Substitutions in a minibinder against mycothiol acetyltransferase

The starting design was a 94-residue minibinder that lay against the N-acetyltransferase domain of mycothiol acetyltransferase from Mycolicibacterium smegmatis, pairing a strand with a target strand and resting a helix on a target helix. All structures and outcomes described here were computed from a structural model, and remain plausible but untested predictions.

Target sequence: VRIATYAGPGDDAEILRVNNAAFSWHPEQGGWTEHEIDERRNEGWFDPEGLFQAFDEQTGSLLGFHWTKIHDASLGEVYVVGVDPQAQGRGLGYTLTLIGLHHLAEKLAGPEPTVLLYVEADNSAAVNTYRKLGFEVFSVDAAYAAN

Starting binder sequence: RRRMRMKLSVSDDYDLIIEHEEADEDDEDGDDRFRFYLQRKDDGSVELIDTIYVSRKGFKKPSRKFIYVLADGVLDNYGEQNGLEFEFSEDLFD

Here is the predicted structure of the unmutated complex.
Amino acid sequence: VRIATYAGPGDDAEILRVNNAAFSWHPEQGGWTEHEIDERRNEGWFDPEGLFQAFDEQTGSLLGFHWTKIHDASLGEVYVVGVDPQAQGRGLGYTLTLIGLHHLAEKLAGPEPTVLLYVEADNSAAVNTYRKLGFEVFSVDAAYAAN
Amino acid sequence: RRRMRMKLSVSDDYDLIIEHEEADEDDEDGDDRFRFYLQRKDDGSVELIDTIYVSRKGFKKPSRKFIYVLADGVLDNYGEQNGLEFEFSEDLFD
């Protein structure tokens, strides 16, 4: 695979395709349009160097992405990790998660740096993966966090 | 053009070899290439298990920690597919 960061709005169509395929079961996350990307791109927290993409080096198609979010100098977030269902079985979700966590660890210069994420409790595969990475349940109805 | 190798013990039975070929300094559109090999400790045989390209546009110079992040992902995927467990003990996040 080829790893890159967000290069601009020309990337949006593939990000939307992968997001909506990966979250097709989810009424909100799976229903994104360019409006949702455009809104977030214009937020103060948006950092194109914190939006990671994995491309197929043969076809150039986007296989997965990890959108990170920095709330402040001490708080980051695994914001969205999406992998094209047709690209599953290649470990991209885990690799993209690690890449984003590395980015957050480098950027969070404040005291007690913490990374959070939100995942549904019945998604046991994702929960187990995040626990392996050192995440612990922070709130039953809101978030997981790691420091 | 630079090519570097790293060798890490990742289990009782295997070493990981990481071959890093840097992009040309003048080519901002170039990619760094990482090839990951497993080498058996008992006979020295080597298998290429993954190749990862990293765009210089977002990654001016991959750090050692970033390379280890990639390695952890490669080993996790290979181990799951082959019923193997690896010990990768570097601190990936400080």

On the binder's fourth strand, T51, Y53 and S55 made backbone hydrogen bonds to target V1 and I3. The side chain of target R2 formed a salt bridge with binder D31, hydrogen-bonded to binder S55 and lay against binder Y53. In the following binder loop, F59 covered target I3, A4, T5 and F52.

The binder helix presented F66, V69 and L70 to a largely nonpolar patch formed by target L98, I99 and H102. Farther along it, D72, D76, N77 and Q81 made polar contacts with target Y94, K132 and the loop from G89 to G91. Near the binder's C terminus, F93 rested on target L98, L101, H102 and A105. Each mutant was made from, and compared with, the best design at that point, called the template.

In the computational screen, D31G+K65H+F93Y was predicted to weaken binding greatly. Binder H65 gained a hydrogen bond and packing with target H102, but glycine at position 31 gave up the salt bridge to target R2. Binder Y93 only grazed target L98, perhaps because its added hydroxyl was poorly accommodated where the phenylalanine had lain. Either loss could have outweighed the gain.

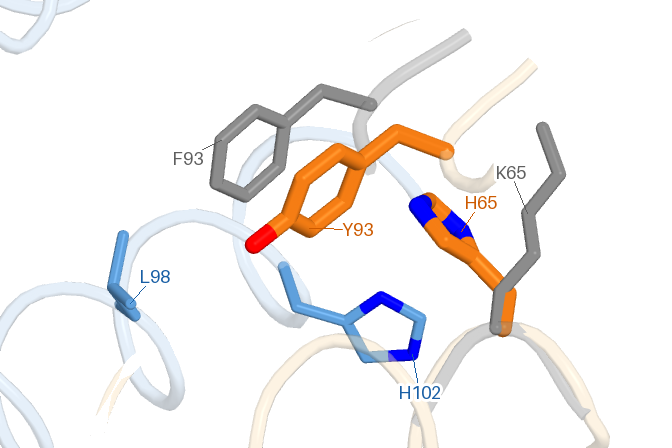
F93Y and K65H near target L98 and H102, with the old binder laid onto the new pose; old side chains are gray, new ones orange and target residues blue. Throughout, dashed lines are the polar contacts of just the one model drawn; the text follows the consensus of the predictions, so the two can differ.

Carrying D76N+E85D, the binder formed a stronger predicted interaction than the template did. On the binder helix, N76 kept its packing on target Y94 but lacked the aspartate's salt bridge to target K132, while binder D72 gained packing on that tyrosine. Loop position 85 had no lasting target contact in either form. A neutral amide may have eased repulsion with D72, one helical turn away, although neither substitution was tested alone. This mutant became the template.

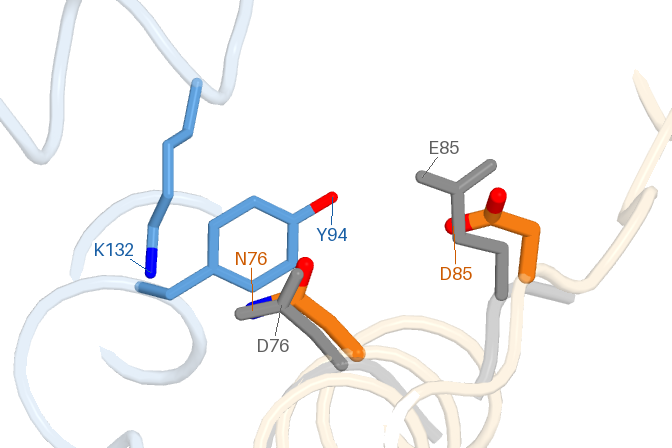
D76N and E85D, shown with target Y94 and K132.

What N77D+F93V did to predicted binding was reduce it. Binder N77 had hydrogen-bonded to the backbone of target R90, whereas D77 bonded to that of target G91. Asparagine can donate a hydrogen bond and ionized aspartate cannot, which may explain the switch. Binder F93, which in this template lay on target A105 and F138, gave way to a valine that held no stable contact, probably for lack of reach.

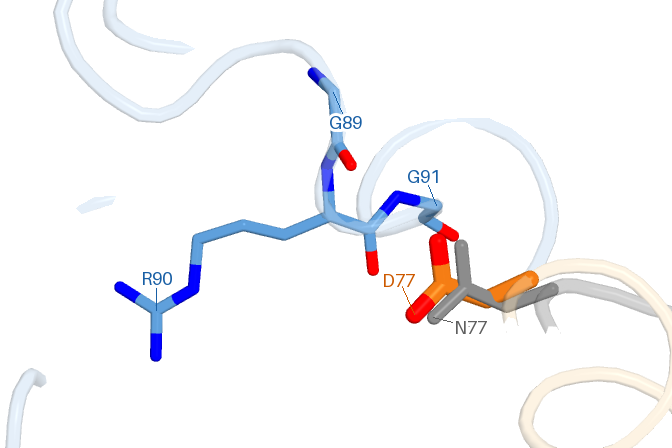
N77D beside target G89, R90 and G91.

Consider S55L+S63G+V69L, which worsened modelled binding. Binder L55 preserved the backbone pairing with target I3 but, having no hydroxyl, replaced the hydrogen bond to target R2 with packing. On the binder helix, L69 touched target L98 and H102 but no longer I99, suggesting that a longer side chain did not fit the patch as well. Binder G63 lost only glancing contacts, and new packing between binder I52 and target V1 did not make up the difference.

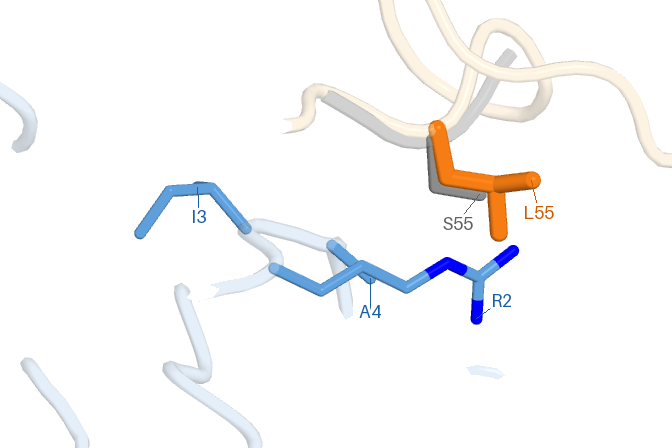
S55L beside target R2, I3 and A4.

The mutant D31Q+Y53E+F66Y was predicted to bind far more weakly. Binder Q31 still lay against target R2 but could not form the salt bridge. Binder E53 kept its strand hydrogen bonds while placing a negative charge near target E57, a likely source of repulsion. Binder Y66 retained the contacts of the phenylalanine, but binder F59 came away from target I3, A4 and T5. The visible damage was thus concentrated around the paired strands.

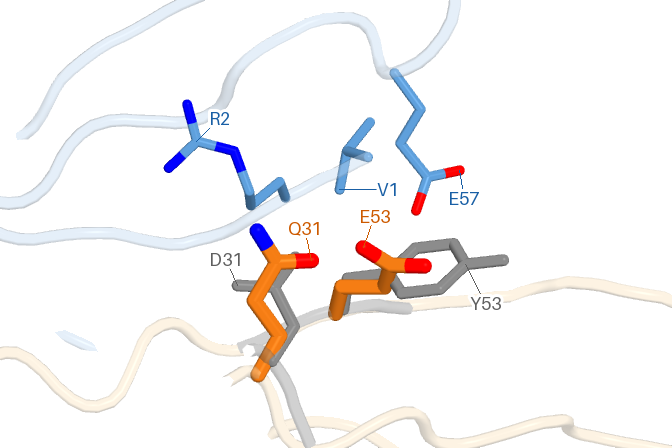
Y53E and D31Q, shown with target V1, R2 and E57.

With G58Y+G73L, the modelled interaction was far weaker than the template's. Both glycines had been just within reach of the target, G58 in a loop by target T5 and E49, and G73 on the helix facing target Y94, T95 and L98. The mutant could not be placed reliably, so its contacts were unknown. One or both large side chains may have had no room where the two proteins approached so closely.

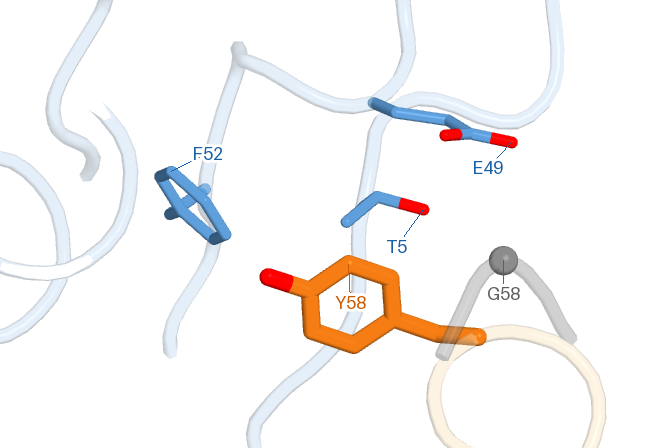
G58Y near target T5, E49 and F52, with the mutant laid onto the earlier design's pose.

The effect of I52M+S63I was a large reduction in predicted binding. On the pairing strand, binder M52 packed against target I3, which the isoleucine had only brushed, while loop residue I63 lost the serine's faint contact with target H102 and E106. Elsewhere, binder S55 lost its hydrogen bond to target R2, and binder F59 and F66 parted from target A4 and H102, respectively. Such scattered losses suggested a shift in how the binder sat.

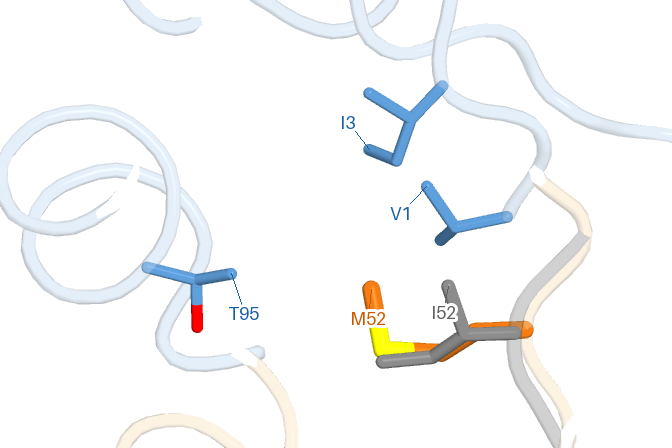
I52M, shown with target V1, I3 and T95.

Consider next G58S+E87V, which left predicted binding about the same. Binder S58 packed against target A4 and T5 and hydrogen-bonded to both the backbone and the side chain of the threonine, so a small polar residue evidently had room there. Binder loop position 87 did not engage the target before or after. The contacts did not explain why the added bonds brought no net gain, and the template was kept.

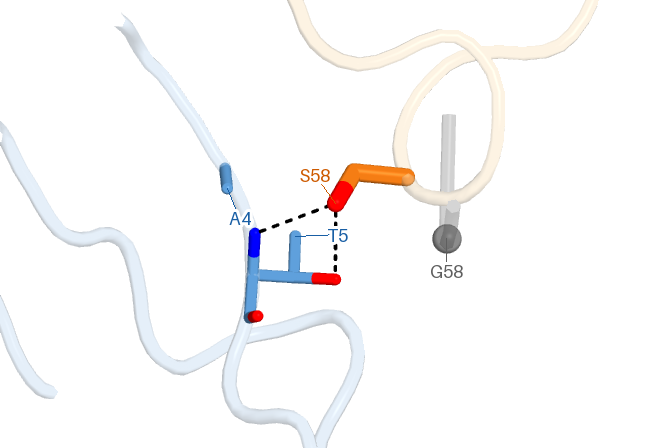
G58S beside target A4 and T5.

In the screen, L8F+D42S+V69P was predicted to weaken binding. Binder positions 8 and 42 made no lasting target contact, and P69 touched the same three target residues as the valine. Proline, however, lacks the backbone hydrogen needed within a helix and may have distorted this one. Consistent with that, binder D72 lost packing on target Y94 and binder F93 left target A105, although binder G58 gained a backbone hydrogen bond to target T5.

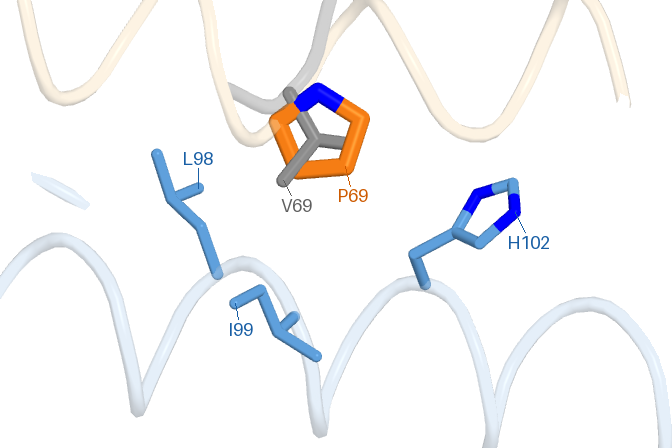
V69P against target L98, I99 and H102.

Carrying D31E+I52E, the binder formed a much weaker predicted interaction. Binder E31 kept the salt bridge to target R2 but lost the aspartate's packing on it, and binder E52 hydrogen-bonded to the backbone of target V1. The bond from binder S55 to target R2 disappeared, as did the contact of binder F93 with target A105. The longer acid may have disturbed the arginine, or a charge beside nonpolar target V1 and I3 may have been costly to strip of water.

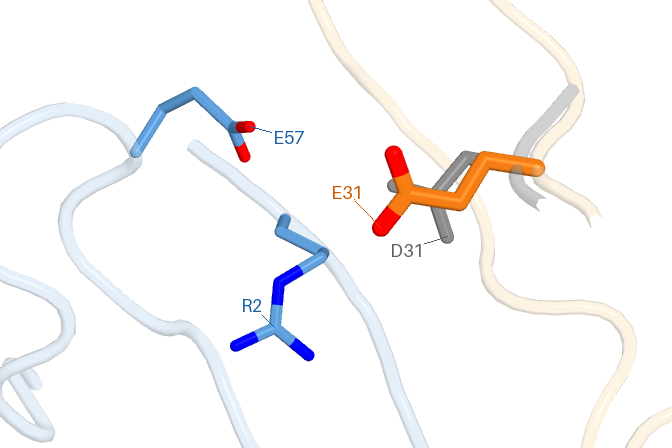
D31E, shown with target R2 and E57.

What G58S+Q81K did to computed binding was improve it. Binder S58 again packed on target A4 and T5 and made both hydrogen bonds to the threonine. On the helix, binder K81 bonded to the backbone of target G89 as the glutamine had, while binder N77 lost its bond to target R90. The serine supplied the visible gains, but it had brought no net benefit alongside E87V, so it could not be given sole credit. Both substitutions entered the template.

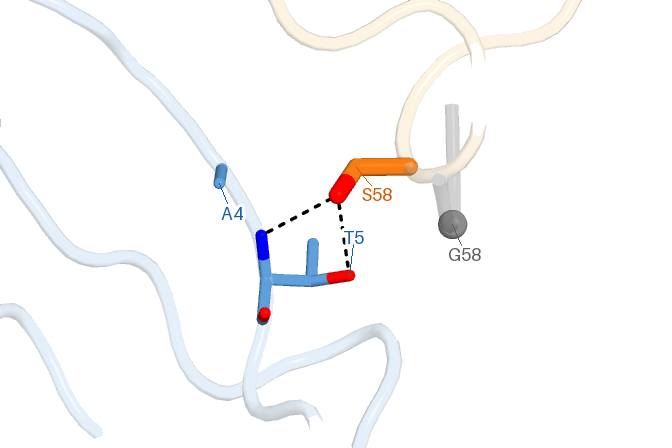
G58S, shown with target A4 and T5.

Take S58G+V69T, which worsened predicted binding. Restoring the glycine removed the hydrogen bonds to target T5. Binder T69, similar to valine in shape but polar, stayed on target L98 and I99 and lost target H102. Near the binder's C terminus, L92 came away from target L101 and H102, and F93 from target V115. The loss of the serine and the arrival of a hydroxyl in a nonpolar patch were both plausible causes.

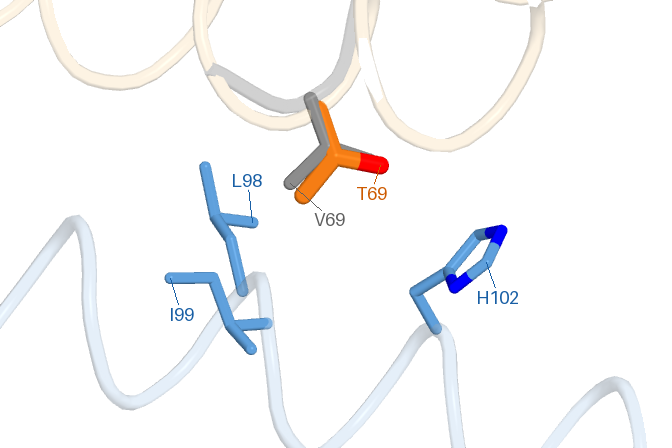
V69T against target L98, I99 and H102.

The mutant N82H+F88L was predicted to leave binding essentially unchanged. Neither binder position, 82 in the helix or 88 in a loop, held a stable target contact. Indirect changes may have cancelled, since binder N77 regained its bond to target R90 while binder D72 lost packing on target Y94 and binder L92 left target L101 and H102. The substitutions were not retained.

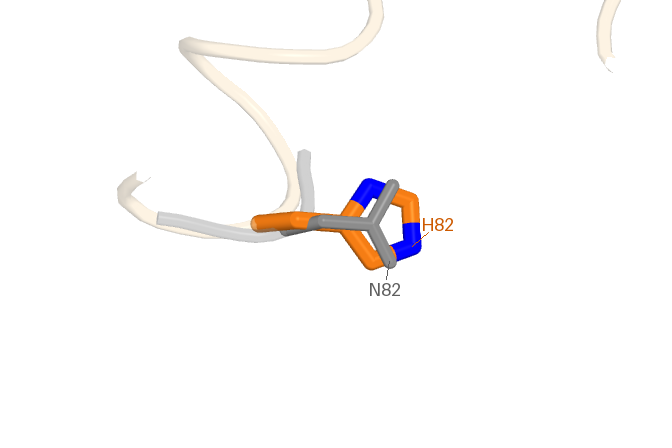
N82H, with no target residue close enough to be drawn.

With D43T+S45E, the predicted interaction roughly matched that of the template, which was kept. The pair moved a negative charge from a binder loop to the nearby part of the fourth strand. Neither site engaged the target before or after, which probably explains the tolerance.

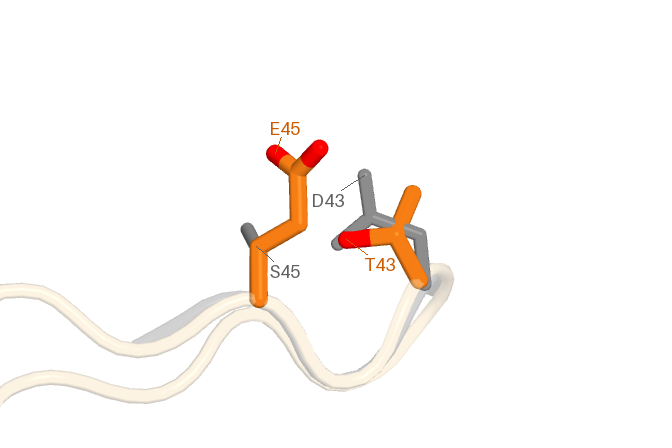
D43T and S45E, with no target residue near enough to be shown.

The effect of L8F+K60P+E90Y was to improve predicted binding. Binder loop residue Y90 made a light contact with target L98, and binder N77 recovered its hydrogen bond to the backbone of target R90. Neither F8 in the binder's first strand nor P60 in its loop engaged the target. Proline might have stiffened the loop bearing S58 and F59, and L8F, seen earlier in a mutant that fared worse, might have altered internal packing, but the contacts explained little. All three substitutions were carried forward.

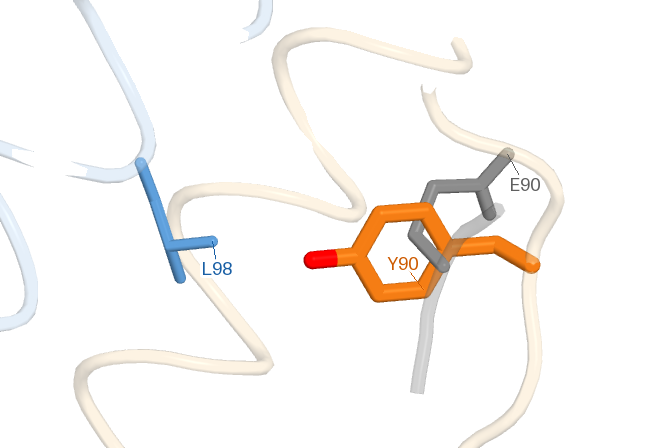
E90Y near target L98.

Consider N76V+E80Q, which left modelled binding about where it was. In this template, binder N76 hydrogen-bonded to target K132 and binder E80 formed a salt bridge with it. The mutant lost both links, while V76 maintained the packing on target Y94. As with D76N, giving up a salt bridge to this lysine carried no evident net cost, perhaps because water competes well for such charges. The template was unchanged.

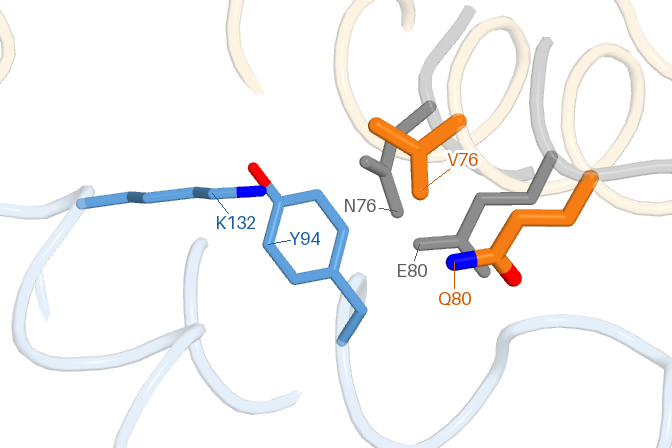
N76V and E80Q, shown with target Y94 and K132.

In the screen, S9N+Y37F was predicted to have no appreciable effect on binding. These positions, on the binder's first and third strands, had no persistent target contact with either set of side chains. Gaining an amide at one and losing a hydroxyl at the other apparently mattered little, and neither was kept.

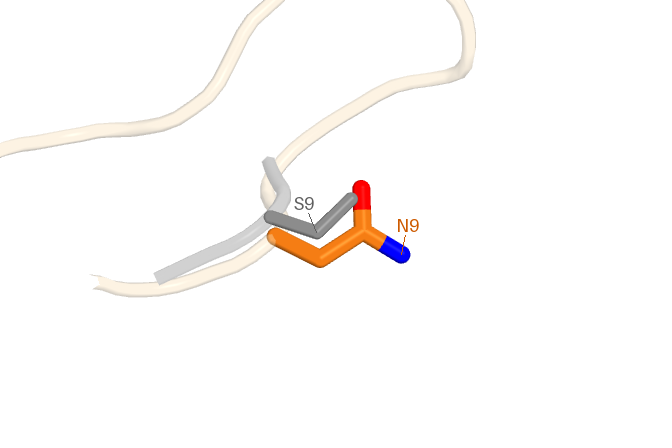
S9N, with no target residue within drawing range.

The best design was therefore the template carrying L8F+G58S+K60P+D76N+Q81K+E85D+E90Y. It was predicted to bind far better than the starting design, and its interface was modelled with confidence.

Final binder sequence: RRRMRMKFSVSDDYDLIIEHEEADEDDEDGDDRFRFYLQRKDDGSVELIDTIYVSRKSFPKPSRKFIYVLADGVLNNYGEKNGLDFEFSYDLFD

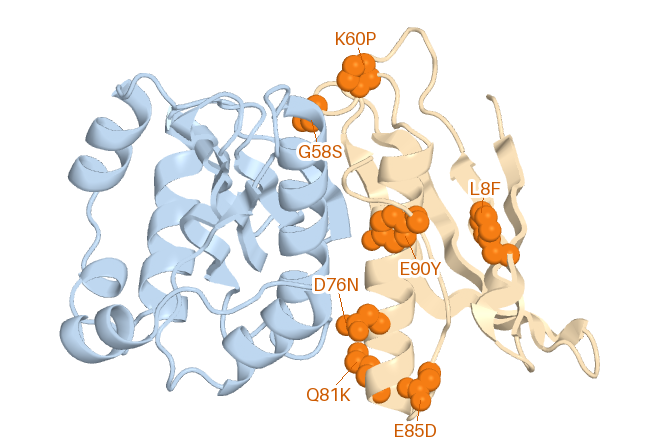
The whole final complex, with the target pale blue, the binder pale orange and the side chains that differ from the start as orange spheres.

Because substitutions always came in groups, the preferences of single positions remained inferences. The predictions favored a binder strand paired with target V1 and I3, with target R2 held by a short acid at binder position 31, an aromatic ring at 53 and a small hydroxyl side chain at 55. They favored keeping isoleucine at 52, with serine at 58 to bond to target T5 and phenylalanine at 59 to cover the adjoining surface.

On the binder helix, they favored nonpolar F66, V69 and L70 against target L98, I99 and H102, supported by binder L92 and F93 near the C terminus. Target Y94 was well served by binder D72 and a neutral residue at 76, and the target loop from G89 to G91 by hydrogen-bond donors at binder 77 and 81, whereas salt bridges to target K132 appeared dispensable. The predictions disfavored mutants with acids at binder 52 or 53, bulky residues at both 58 and 73, leucine, proline or threonine at 69, or any of the replacements tried for D31 and F93.